# Substitutions in an antibody Fv against the resolvase RusA

The surface covered by this antibody Fv combines a few β-strands, the side of a helix and an acidic loop, so exposed backbone and hydrophobic side chains sit close to charges of both signs. It belongs to RusA, a prophage-encoded Holliday junction resolvase from Halanaerobium.

Target sequence: MEKFGFVVAGRPVPAQRMTQKSKWTKRARKSLQYQRDIAWLWKKASKGKKLKGDLKLSCEFYFNDKRHGDLSNLVKAVEDGLQYANAFDNDKQIKRYGKTGIFFDDEPRVVIRIEEI

Starting Fv: VH: EVQLQESGPSLVKPSQTLSLTCSVTGDSIRSSAWSWIRKFPGNKLEYMGYIKDKRNRYYHPSLKSRISITRDTSKNQYYLQLNSVTTEDTATYYCASIRLDVWGAGTTVTVSS VL: DIVLTQSPATLSVTPGDSVSLSCRASQSVDFELHWYQQKSHESPRLLIKYVQLDLSGIPSRFSGSGSGTDFTLSINSVETEDFGMYFCQQRQGPPRTFGGGTKLEIK

Every reported effect rests on a model's assessment of a predicted interface, so structures and outcomes alike are computed, not measured. Binder residues are marked HC (heavy chain) or LC (light chain) and numbered sequentially along each chain; unmarked residues belong to the target. Each mutant was compared with the parent sequence, the best design up to that point.

At the outset, LC Phe31 lay on the strand from Gly5 to Val7, LC Tyr50 touched Val7, Glu107 and Arg109, and LC Gln52 met the helix at Lys44 and Ala45. HC Arg99 reached the acidic loop at Asp106 and Glu107, and several salt bridges surrounded these contacts.

## LC F31Y/L53T/D54N

The modelled interaction got stronger with these three substitutions. LC Tyr31, in CDR-L1, stayed on Gly5, Phe6 and Val7 but let go of Val111 and Arg113. In CDR-L2, LC Thr53 only grazed Leu41, where leucine had packed, and LC Asn54 gave up the salt bridge to Lys44.

Meanwhile, LC Gln52 gained hydrogen bonds to the backbone of Leu41 and Ala45, and LC Lys49 settled against Ala9. Smaller or neutral neighbours may have let the loop sit better on the helix. This mutant became the parent sequence.

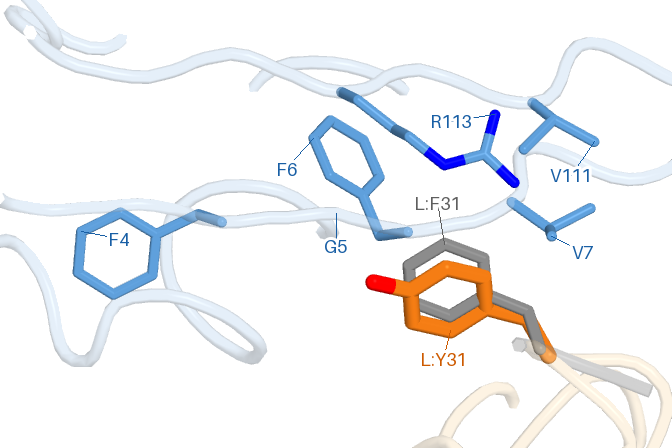
LC F31Y beside target Gly5, Phe6 and Val7, with the old side chain gray, the new one orange and target residues blue. Throughout, dashed lines are the polar contacts of just the one model drawn; the discussion ignores those that don't recur across predictions.

## HC D53S/I98L/L100G and LC D30E

This set was computed to be favorable and was carried forward. HC Leu98, in CDR-H3, packed against Asp106, which isoleucine had only brushed. LC Glu30 preserved the salt bridge to Arg113, while HC positions 53 and 100 had no steady contact before or after. Better packing is a possible cause, as is removing a negative charge from the chain facing the acidic loop.

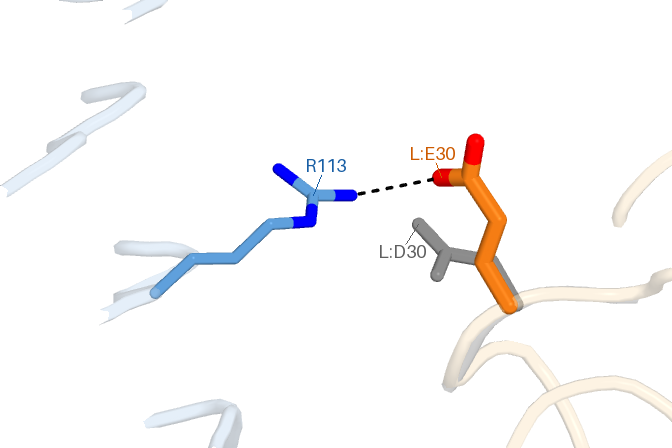
LC D30E with target Arg113.

## HC R99L and LC Y31V/R91F

The modelled interaction became much weaker, and the Fv could not be placed reliably. Leucine cannot reproduce the side-chain hydrogen bonding available to HC Arg99, which had bonded to the Asp106 backbone. Valine offers the strand less surface than LC Tyr31, and LC Arg91 had only skimmed Glu107. The parent sequence stayed.

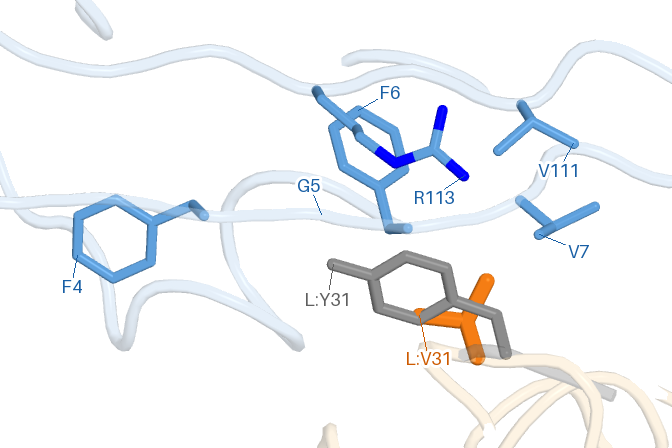
LC Y31V near target Gly5, Phe6 and Val7.

## HC L98K/R99H and LC Q52W/T53I

These substitutions were computed to be strongly unfavorable, leaving no dependable binding geometry. They altered both CDR-H3 residues on the acidic loop and put a bulky indole where LC Gln52 had hydrogen-bonded to the helix. Either disturbance could explain the result.

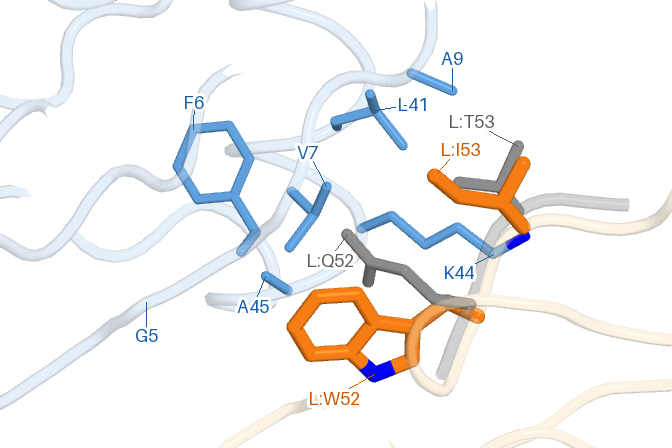
LC Q52W/T53I with target Leu41, Lys44 and Ala45.

## HC A33G/R99H and LC N54S

Here the modelled interaction weakened sharply. HC His99 packed on Glu107 and hydrogen-bonded to it, but lacked arginine's bond to the Asp106 backbone. HC Gly33 and LC Ser54 lost light contacts with Asp106 and Lys44, respectively. A shorter, mostly neutral histidine may suit the acidic loop poorly, and a new bond from LC Tyr31 to the Gly5 backbone did not compensate.

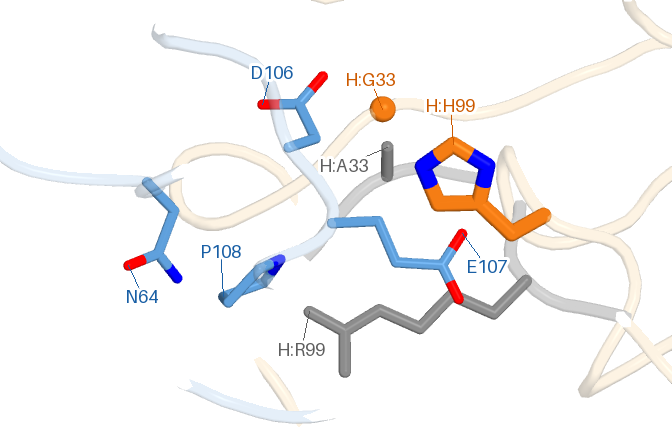
HC R99H/A33G near target Asp106 and Glu107.

## HC Y58F and LC E32A/Q52Y

The computed effect was about neutral, so the parent sequence was retained. LC Tyr52 traded glutamine's hydrogen bonds for packing on Phe6, Lys44 and Ala45, and LC Tyr31 bonded to the Gly5 backbone. LC Ala32 lost the salt bridge to Arg109, HC Arg99 lost its loop contacts, and HC position 58 remained out of contact. Gains and losses may have cancelled.

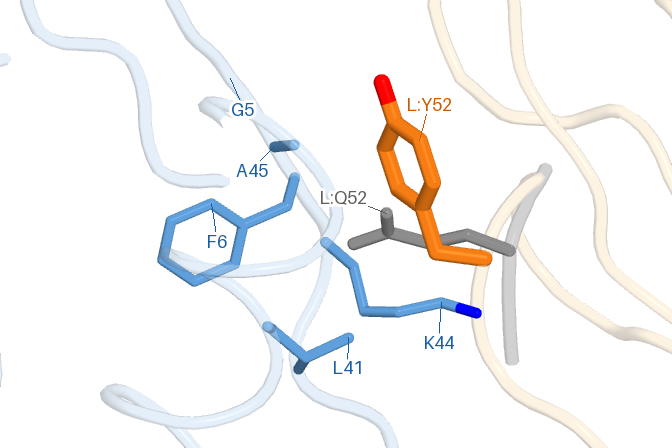
LC Q52Y with target Phe6, Lys44 and Ala45.

## LC Y31R/Y50L/N54L

This mutant was computed to be highly unfavorable and had no trustworthy pose. LC Tyr50, in CDR-L2, had packed on Val7, Ala9, Glu107 and Arg109 while hydrogen-bonding to Glu107; leucine has neither its ring nor its hydroxyl. LC Arg31 also introduced a positive charge where Arg113 might repel it.

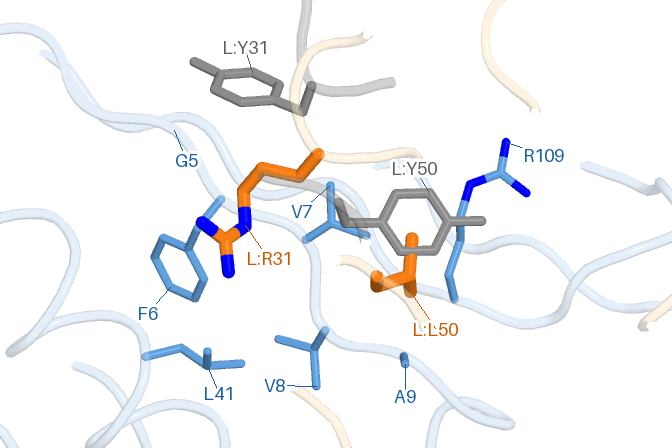
LC Y31R/Y50L near target Gly5 to Ala9 and Arg109.

## LC Y50Q/Q52K/R91S

A much weaker modelled interaction followed, with the Fv's position uncertain. Glutamine can hydrogen-bond but lacks the flat face of LC Tyr50. LC Lys52 would also bring a like charge toward Lys44, another plausible penalty.

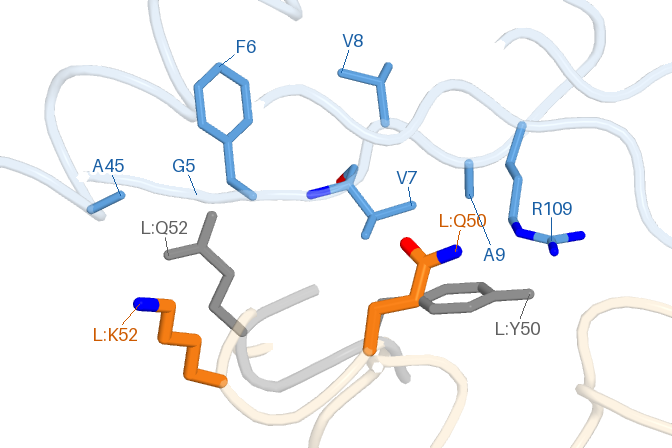
LC Q52K/Y50Q near target Val7, Ala45 and Arg109.

## HC R99Y and LC Y31L/Y50Q

The computed effect was markedly unfavorable, and no convincing complex formed. HC Arg99 and LC Tyr50 had both contacted Glu107, so replacing them together probably undermined the hold on the acidic loop. The role of leucine on the strand could not be separated out.

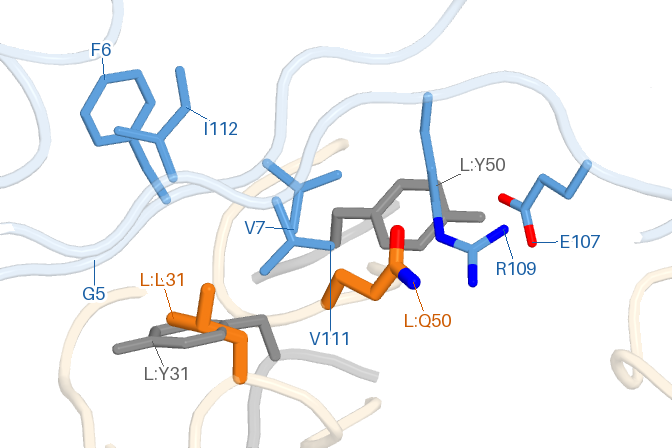
LC Y31L/Y50Q near target Val7, Glu107 and Arg109.

## HC L98G and LC Y31N/Y50W/T53A

The modelled interaction got far weaker. LC Trp50 packed on the same four residues as tyrosine but lost the hydrogen bond to Glu107, suggesting that a ring alone may not suffice. However, LC Asn31 also kept only Val7, HC Gly98 left Asp106, and LC Gln52 lost its bond to Ala45. A salt bridge from LC Lys49 to Glu107 did not rescue the mutant.

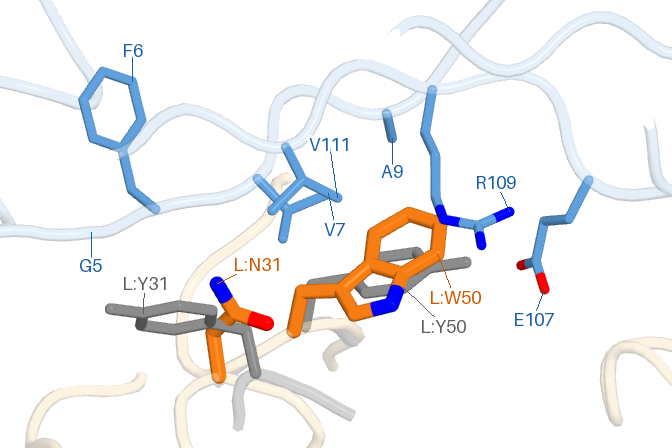
LC Y50W/Y31N with target Val7, Ala9, Glu107 and Arg109.

## HC L98I and LC Y31L/E32S/R91S

These four substitutions left the modelled interaction essentially unchanged and were not kept. LC Leu31 covered Gly5, Phe6 and Val7, so an aliphatic side chain could serve there, and HC Ile98 stayed on Asp106. The serines dropped the Arg109 salt bridge and a faint Glu107 contact. Those appeared dispensable, although LC Lys49 may have compensated by pairing with Glu107, on which LC Tyr50 no longer packed.

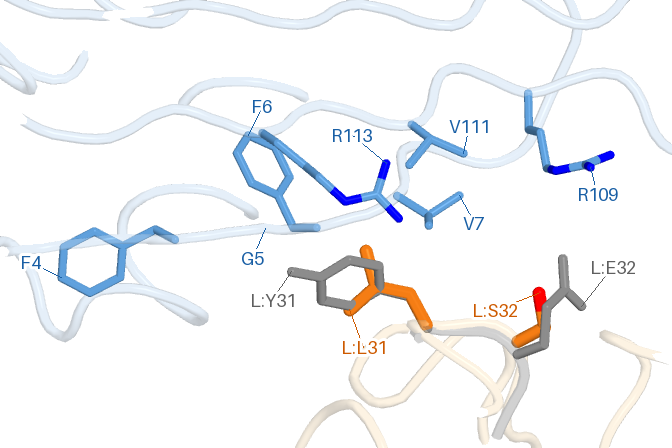
LC Y31L/E32S with target Gly5 to Val7 and Arg109.

## HC L98F and LC Y31D/T53I

This combination was computed to be very unfavorable, with no reliable placement. A short, charged aspartate seems a poor replacement for LC Tyr31 against Phe6 and Val7. The larger HC Phe98 and LC Ile53 might also have crowded the loop and helix.

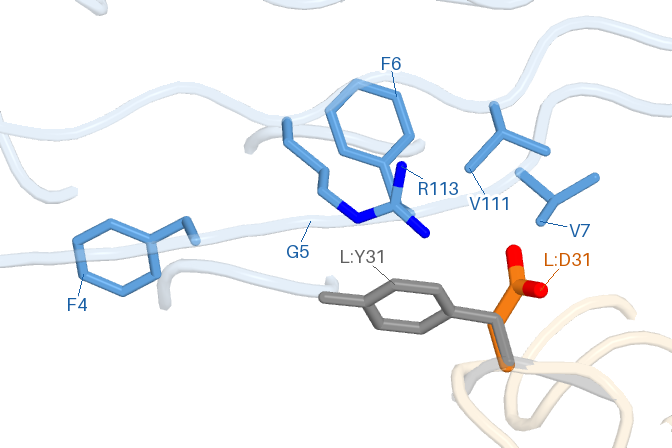
LC Y31D laid onto the parent's pose, near target Gly5, Phe6 and Val7.

## HC R99K and LC Y31L/Y50I

The modelled interaction was greatly weakened, and the pose became uncertain. Since LC Y31L had been tolerated in another mutant, suspicion falls on the other two substitutions. HC Lys99 retains the charge but not arginine's broad hydrogen-bonding group, and LC Ile50 lacks both ring and hydroxyl.

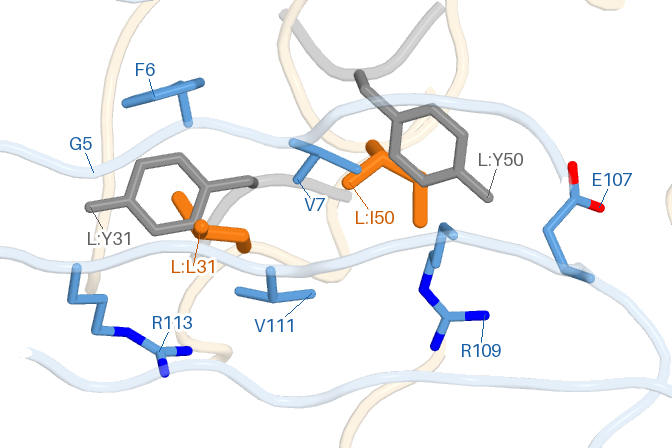
LC Y31L/Y50I near target Val7, Glu107 and Arg109.

## HC K54N and LC Q52Y/Q92W

A stronger modelled interaction made this mutant the new parent sequence. LC Tyr52 replaced glutamine's hydrogen bonds with packing on Phe6, Leu41, Lys44 and Ala45, spanning strand and helix. LC Trp92 just reached Arg113, and LC Tyr31 slipped off Val7.

HC Asn54 made no steady contact, yet neighbouring HC Ser53 gained hydrogen bonds to Asp106, and HC Ala33 packed against that residue. LC Q52Y had earlier appeared in a neutral mutant, so the gain may depend on its companions.

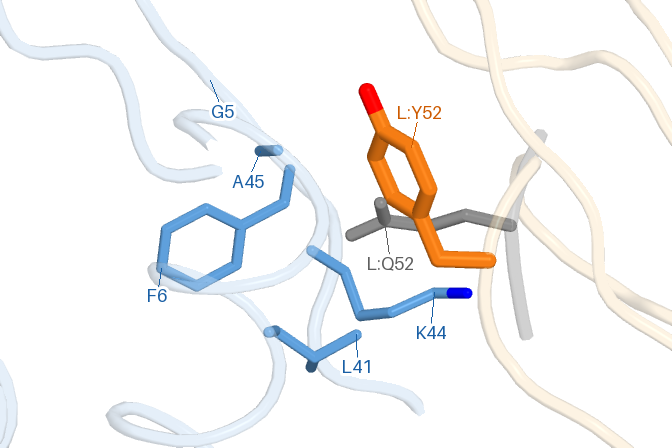
LC Q52Y with target Phe6, Leu41, Lys44 and Ala45.

## LC Y31W/Y50N/Y52S

The substitutions were computed to be deeply unfavorable, without a credible pose. LC Tyr31 had by now bonded to the Gly5 backbone through a geometry that tryptophan may not match. Asparagine and serine removed most of the surface that LC Tyr50 and LC Tyr52 had laid on strands and helix.

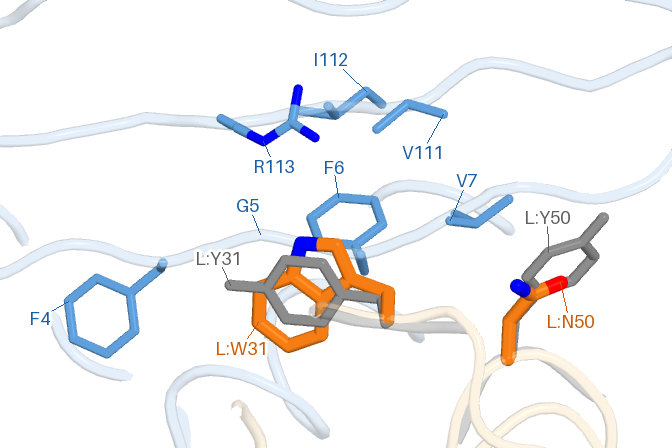
LC Y31W/Y50N laid onto the parent's pose, near target Gly5 to Val7.

## HC S53V and LC K49R/Y50D

The modelled interaction became far weaker. LC Asp50 kept only Val7, perhaps repelled by Glu107, while LC Arg49 stayed on Ala9. HC Val53 lost serine's bonds to Asp106, and HC Arg99 and HC Ala33 also left the loop. New Asp106 contacts from HC Tyr50 and HC Lys52 did not make up the loss.

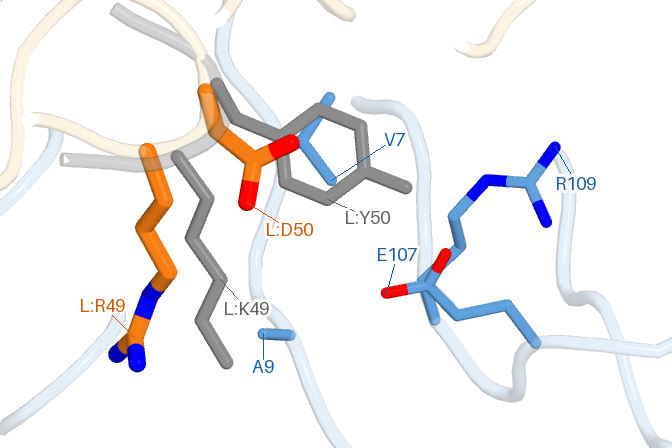
LC Y50D/K49R with target Val7, Ala9, Glu107 and Arg109.

## What the predictions favor on RusA

The best design carried HC D53S/K54N/I98L/L100G and LC D30E/F31Y/Q52Y/L53T/D54N/Q92W. Its modelled interaction was much stronger than that of the starting Fv, and its interface was predicted with confidence.

Final Fv: VH: EVQLQESGPSLVKPSQTLSLTCSVTGDSIRSSAWSWIRKFPGNKLEYMGYIKSNRNRYYHPSLKSRISITRDTSKNQYYLQLNSVTTEDTATYYCASLRGDVWGAGTTVTVSS VL: DIVLTQSPATLSVTPGDSVSLSCRASQSVEYELHWYQQKSHESPRLLIKYVYTNLSGIPSRFSGSGSGTDFTLSINSVETEDFGMYFCQQRWGPPRTFGGGTKLEIK

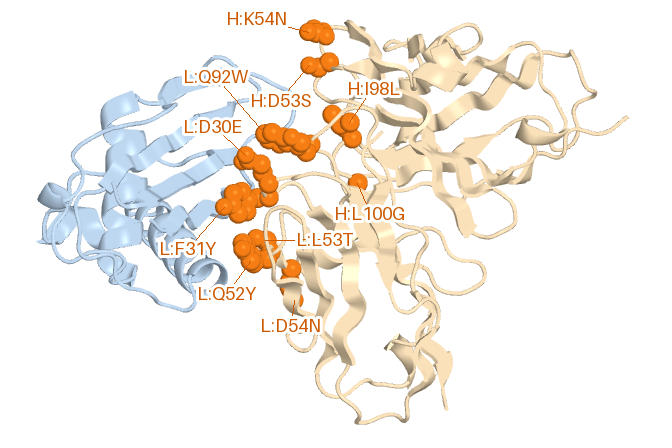
The final complex, with the target pale blue, the binder pale orange and side chains that differ from the start as orange spheres.

The predictions favor tyrosine at LC 50, covering Val7, Ala9 and Arg109 while hydrogen-bonding to Glu107, and arginine at HC 99 on the acidic loop. Every mutant replacing either fared much worse, although none changed them alone. LC 31 suited tyrosine or leucine against the strand, and LC 52 accepted hydrogen-bonding glutamine or, in the best design, tyrosine packed between Phe6 and the helix.

Around this core, the best design used HC Ser53 and HC Ala33 at Asp106, LC Lys49 at Ala9 and LC Glu30 at Arg113. The salt bridges to Lys44 and Arg109 appeared expendable. The predictions argue against charged or small side chains at LC 31 and LC 50, and against giving up the hydrogen bonds to the Asp106–Glu107 loop.